# Mutating a minibinder against a DUF424 family protein

The target was a DUF424 family protein from the TACK group.

Target sequence: MTEEKKYIVRVISAPHYKIVNVCDEEVFGLTLEEGGLVIRISKEFYEGERVGEDELLKILKESSIINLTGERCVSLAINRGFAHKDAVKKVKSVPFLMIFKFTRW

Starting binder: SDRQLDLLFELITYLAEKRGDAEISKEEFLDLVQEGIDEIAEDEEDREELEEIKKVIKEILKEMSFSQKTVFWLVLYQLIQELTVYFANN

A model of the two together, with the target as the first chain:
């Protein structure tokens, strides 16, 4: 039986909004550089909840702001209609995607 | 506080309207943050809560090494990540 790959999520719930940070388990702990910025998948992400695909999809449906890092979670979000592929950004071949469901300006 | 978290979401949403591949300096990013605060705050209590959020944003940006090639979406991405960690722990 193939072991299921997990996602690491950190959720903040406000009275009217929910933010989620998501990364693939396999990009856990990476440090990337782009334009002088150092991007770390922080160890605070390491202490987040590990979830499977079905729970991740539920979280994505409930969230207002979604921050995604990694090929698997980004592809999932696009394939399930949460965003268009044109919104994906890459740093050193790692895809990043930000989804804002309630843009007012 | 619960109100502060809603204000945080509204500020991030305001900044998202500026998203794109445009290059941005630290000073320009902080100007956008202040612009958002001025648009969002409804009273002095809101302003106080947003000023606390701005302090956190300033601390996060201090750890970033801005250059001429630093793009807005990357700053916003990193900021959202760090803010969610900060407010999850507080």

All structures and effects on binding were computed, and none has been tested experimentally.

## Round 1: E10→K + T13→V + S65→D + L74→V

Binder E10 formed a salt bridge with target R104, and binder L74 lay against target E34, L37 and I39. Binder T13 and S65 made only glancing contacts. Against the starting sequence, these mutations were predicted to leave binding about unchanged, and none was kept. The salt bridge and E34 contact disappeared, but binder V13 met target F102, perhaps compensating.

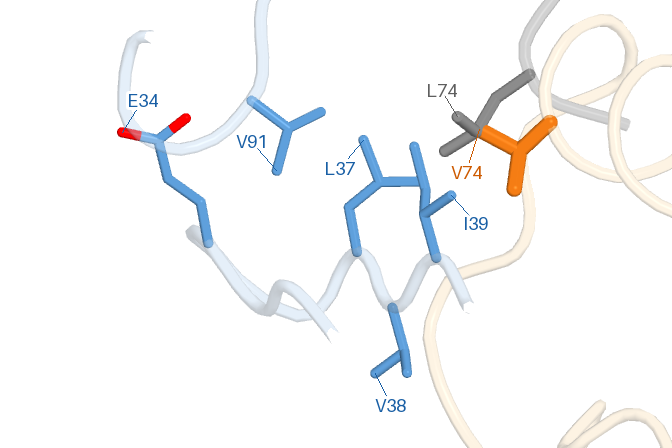
Binder L74→V (old side chain gray, new orange) near target E34, L37 and I39 (blue). The close-ups each come from a single predicted structure, whose polar contacts are dashed; a bond that most other predictions lack is treated as absent in the text.

## Round 2: D6→E + F9→L + V33→L + T84→I

In helix 1, binder D6 hydrogen-bonded to target H16, and binder F9 touched target Y17, I19 and I65. Binder T84 hydrogen-bonded to target N21, while binder V33 lacked a stable partner. The computed binding call was a loss, so the parent sequence stood. Binder L9 retained its neighbors, but E6 and I84 gave up their hydrogen bonds, a possible cause.

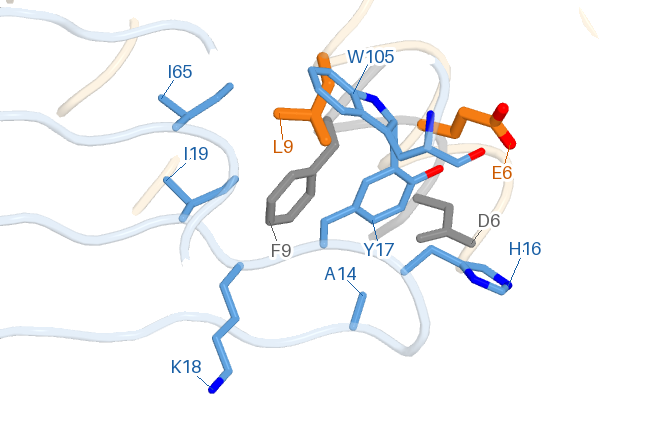
Binder F9→L and D6→E near target H16, Y17, I19 and I65.

## Round 3: A16→G + I80→Q

Binder A16 (helix 1) and I80 (helix 4) both rested on target F100. The modeled verdict was a probable improvement, and this variant became the parent sequence. Binder G16 only grazed that ring, while Q80 hydrogen-bonded to target N67. An amide may suit this spot because it can pair with a polar group on the target strand.

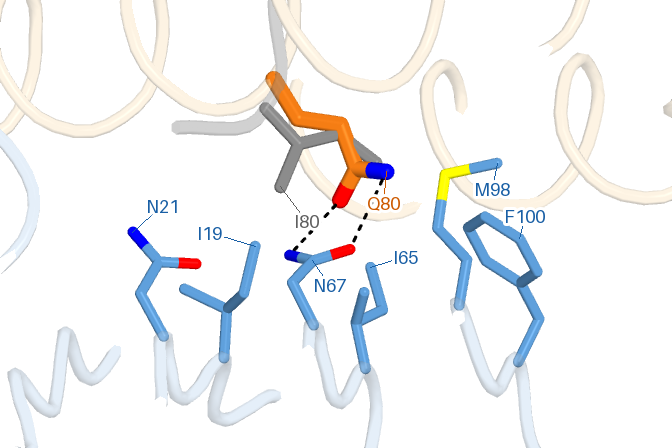
Binder I80→Q near target N67, M98 and F100.

## Round 4: D6→Y + F9→N + E82→K

Binder D6 bonded to target H16, binder F9 spanned target I12, A14 and Y17 through I19, and binder E82 touched target F45. The variant showed a large loss in predicted affinity and was discarded. Binder K82 kept its contact, but Y6 lost the hydrogen bonds and N9 reached only target Y17 and I65. A small amide probably filled this largely nonpolar patch poorly.

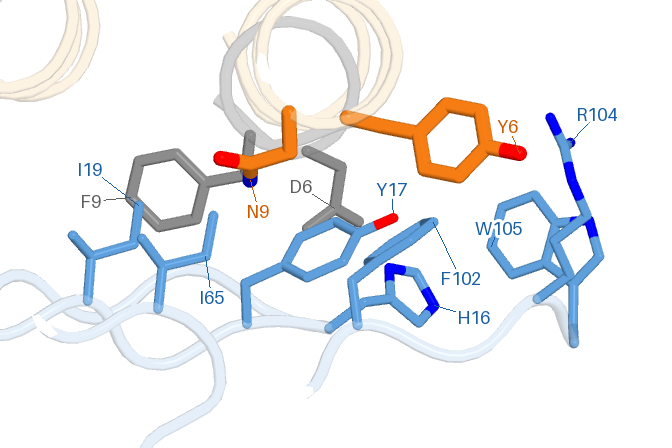
Binder F9→N and D6→Y near target H16, Y17, I19 and W105.

## Round 5: E10→D + S65→V + L76→Y

Binder E10 hydrogen-bonded to target Y17, binder S65 bonded to the target G36 backbone, and binder L76 touched target M98. Binding was expected to be weaker than that of the parent sequence, which was retained. Binder D10 gained a salt bridge with target R104 and binder Y76 reached target F100, but the G36 bond and some helix 1 packing vanished. These changes did not single out a cause.

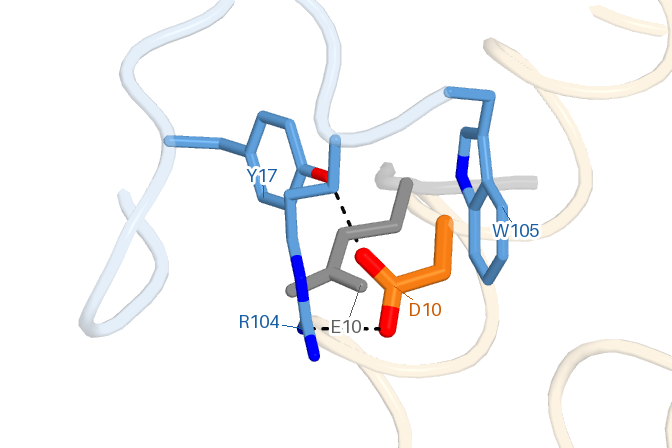
Binder E10→D near target Y17, R104 and W105.

## Round 6: R19→Q + L76→F

Binder R19 hydrogen-bonded to the target M98 backbone and leaned on target F100, while binder L76 touched target M98. The variant roughly tied the parent sequence on predicted affinity and was not adopted. Binder Q19 disengaged, whereas F76 covered both target residues, so the effects may have canceled.

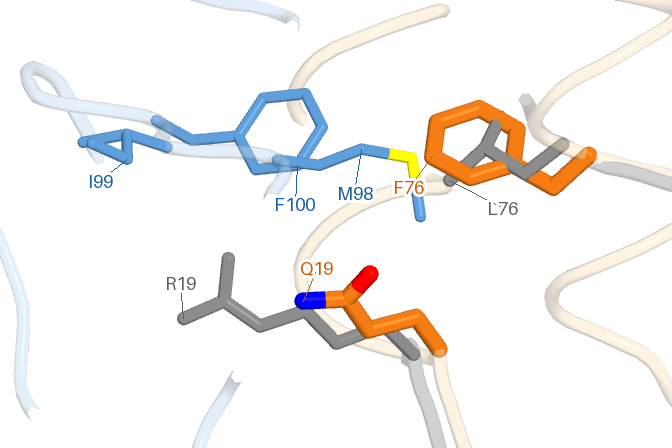
Binder L76→F and R19→Q near target M98 and F100.

## Round 7: Q78→R + Q80→T + V85→I

In helix 4, binder Q78 brushed the target around I39, binder Q80 bonded to target N67, and binder V85 touched target F45. The mutations were predicted to leave a much poorer binder and were dropped. Binder R78 bonded to the target V38 backbone and binder I85 kept its contact, but binder T80 seemed too short to reach target N67. Binder L74 also lost target E34 and I39.

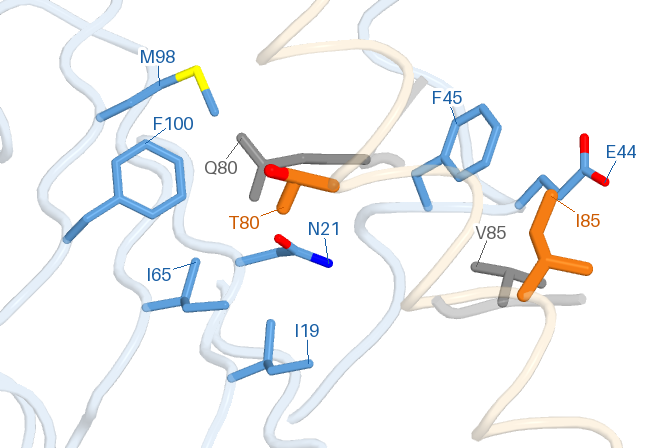
Binder Q80→T and V85→I near target N21, F45 and M98.

## Round 8: Q4→M + S65→K + Y77→H + T84→V

Binder Y77 hydrogen-bonded to target Y46 and T69 and lay against target F96 and M98. Binder S65 bonded to target G36, binder T84 touched target I19, and binder Q4 had no lasting contact. The computed call was a gain, and all four mutations entered the parent sequence. Binder H77 kept only target F96, and binder K65 lost its bond. Binder V84 added target I12, so a nonpolar side chain beside the isoleucines may have helped, although isoleucine here had accompanied the round 2 loss.

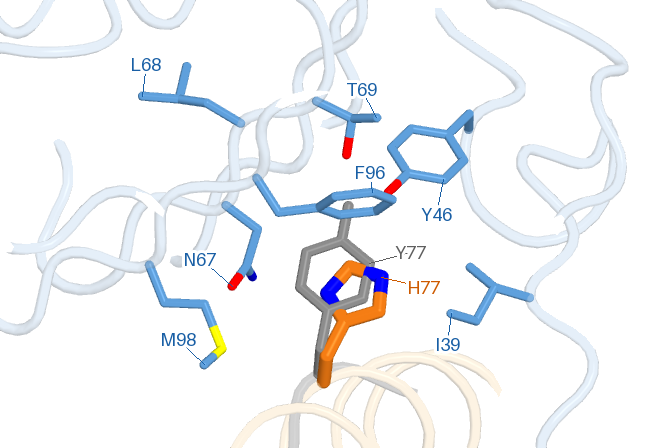
Binder Y77→H near target Y46, T69, F96 and M98.

## Round 9: D2→E + D6→E + R19→K + L76→V

Binder D2 touched target P15, while binder D6 and R19 bonded to target H16 and M98, respectively. Binder L76 skimmed target M98 and F100. The models indicated a probable impairment, leaving the parent sequence in place. Both glutamates preserved their contacts and binder V76 met target M98, but binder K19 detached and helix 1 lost packing on target A14, K18 and I65. That looser fit may have been responsible.

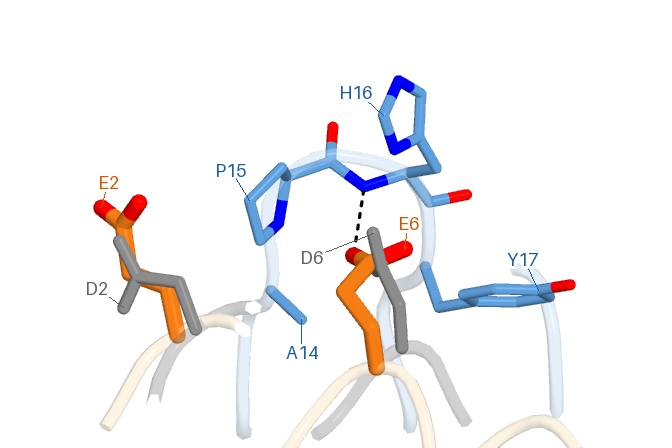
Binder D6→E and D2→E near target P15, H16 and Y17.

## Round 10: E17→H + V71→P + L76→F

Binder E17 (helix 1) and V71 (a loop) had no stable partners, and binder L76 skimmed target M98 and F100. The variant gained predicted affinity and became the parent sequence. Binder H17 hydrogen-bonded to the backbone of target F100 and F102, packing against both and T103. Binder P71 met target E34, and binder F76 covered target M98 and F100. Histidine, a ring with polar nitrogens, plausibly suited this aromatic stretch with free backbone groups, though its contribution was not isolated.

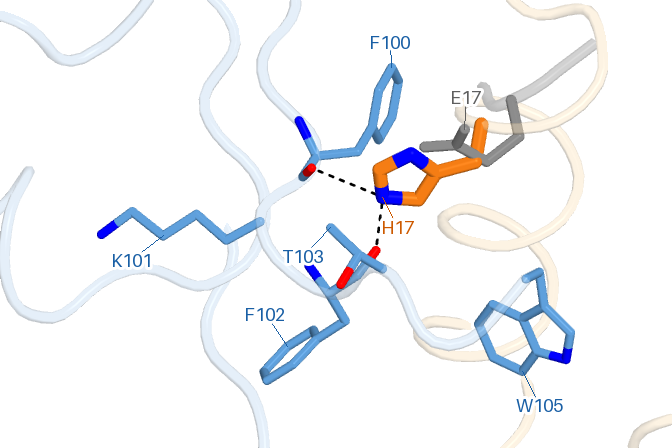
Binder E17→H near target F100, F102 and T103.

## Round 11: Y14→M + D21→H + W73→F + V84→F

Binder Y14 touched target W105, and binder D21 grazed target K89. Binder W73 spanned target K89, V91 and F96, and binder V84 lay on target I12 and I19. Binding was expected to be far weaker, and the parent sequence stood. Binder M14 and F84 kept their partners and H21 had none, while the smaller F73 ring missed target F96. Helix 1 also lost contacts with target F100 and F102, which probably added to the cost.

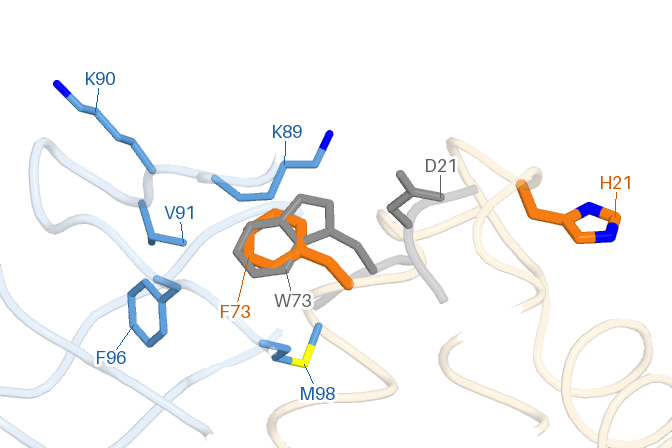
Binder W73→F and D21→H near target K89, V91 and F96.

## Round 12: K65→P + F66→R + Q78→T

Binder loop residues K65 and F66 brushed target L37, and binder Q78 rested on target I39. The variant lost to the parent sequence on predicted affinity and was set aside. None of the new residues held a contact, and binder S67 lost its bond to target G35, suggesting a disturbed loop.

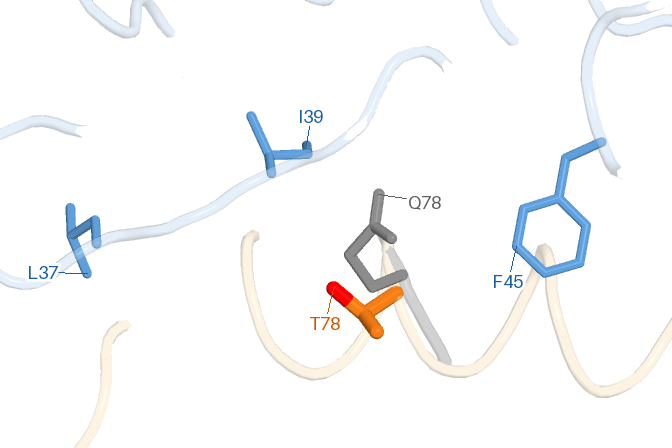
Binder Q78→T near target L37, I39 and F45.

## Round 13: D2→E + F66→M

Binder D2 touched target P15, and binder F66 lightly met target L37. The pair was predicted to leave a poorer binder and was not kept. Binder E2 retained its contact and M66 had none. Helix 1 again loosened from target F100 and F102, which these local changes did not readily explain.

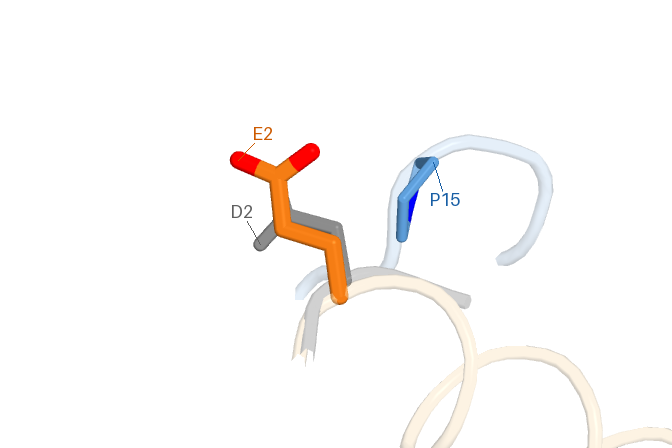
Binder D2→E near target P15.

## Round 14: T70→S + V75→T + Q81→N + E82→L

Binder T70 bonded to target G35 and packed against target L37, which binder V75 grazed. Binder Q81 bonded to target Y46 and, like binder E82, touched target F45. The computed call was a large loss, so the parent sequence remained. Binder N81 and L82 stayed engaged, but S70 lost its bond and T75 drifted clear. Weaker anchoring around target L37 may have contributed.

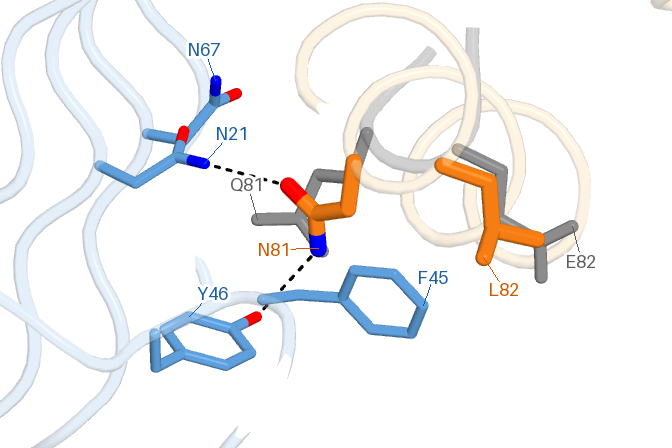
Binder Q81→N and E82→L near target N21, F45 and Y46.

## Round 15: D6→E + H77→Y + Q80→N + V85→N

Binder D6 and Q80 bonded to target H16 and N67, respectively. Binder H77 touched target F96 and M98, and binder V85 touched target F45. The models indicated a probable severe impairment, and the variant was rejected. Those hydrogen bonds survived and binder Y77 added one to target T69, but binder N85 left target F45. Losing that nonpolar contact, along with helix 1 contacts at target F100 and F102, may have outweighed the addition.

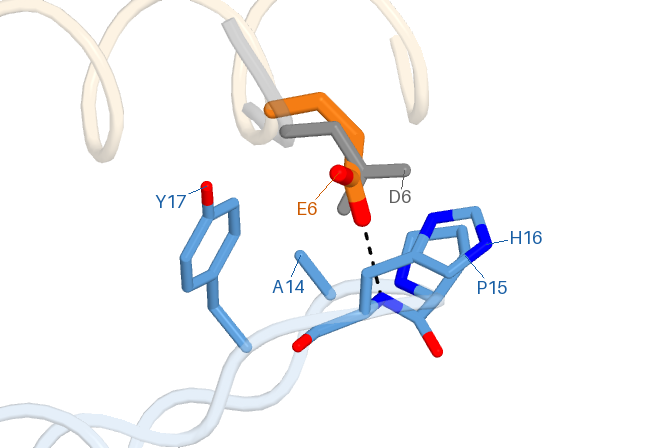
Binder D6→E near target P15, H16 and Y17.

## Round 16: F66→M + S67→P

Binder F66 brushed target L37, and binder S67 hydrogen-bonded to the target G35 backbone. The variant lost predicted affinity and was not carried forward. Binder M66 stayed peripheral, while P67 lay against target G35 and G36. Proline cannot donate a hydrogen bond, which may have mattered, although F66→M had also accompanied a loss in round 13.

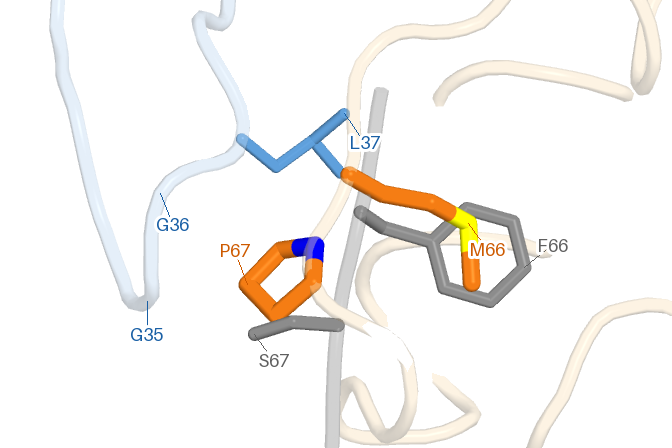
Binder S67→P and F66→M near target G35, G36 and L37.

## Round 17: D6→H + L74→M + Q78→L

Binder D6 bonded to target H16, binder L74 sat among target E34, L37, I39 and V91, and binder Q78 touched target I39. Binding was expected to be far weaker, and the parent sequence was retained. Binder L78 added target L37, but binder H6 lost the hydrogen bonds and binder M74 missed target I39 and V91. Two anchors were probably weakened together.

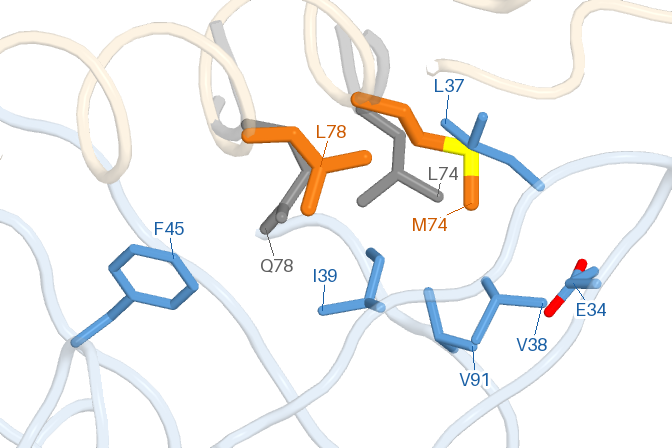
Binder L74→M and Q78→L near target L37, I39 and V91.

## Final design and target preferences

The round 10 variant was best overall, with far stronger predicted binding than the start. It carried Q4→M + A16→G + E17→H + S65→K + V71→P + L76→F + Y77→H + I80→Q + T84→V.

Final binder: SDRMLDLLFELITYLGHKRGDAEISKEEFLDLVQEGIDEIAEDEEDREELEEIKKVIKEILKEMKFSQKTPFWLVFHQLQQELVVYFANN

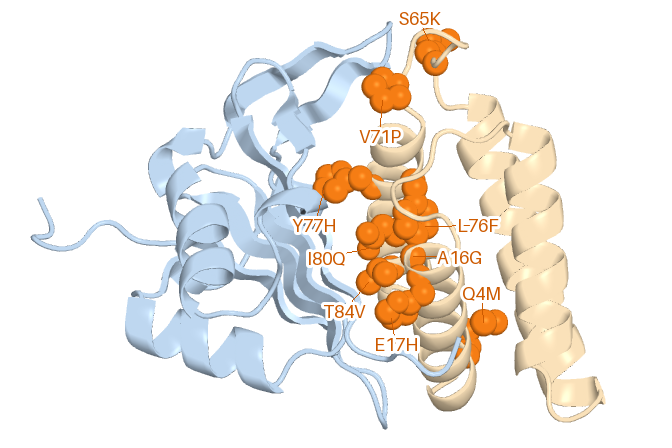
The final complex, with the target pale blue, the binder pale orange and mutated side chains as orange spheres.

Because mutations came in groups, individual preferences remain inferences. On binder helix 1, the predictions favored aspartate at position 6 for target H16, phenylalanine at 9 for the patch around target I19, and histidine at 17 for target F100 and F102. In the binder loop, they favored hydroxyl side chains at 67 and 70 beside target G35.

On binder helix 4, they favored tryptophan at 73 for target F96, leucine at 74 for target I39 and V91, and phenylalanine at 76 and histidine at 77 near target M98. Glutamines at binder 80 and 81 paired with target N67 and Y46, while valines at binder 84 and 85 covered target I12, I19 and F45.

The predictions argued against replacing binder D6, even with glutamate, putting polar side chains at binder 9 or 85, or shortening binder Q80. They also disfavored variants that broke the bond between binder H17 and target F100, even when new contacts formed elsewhere.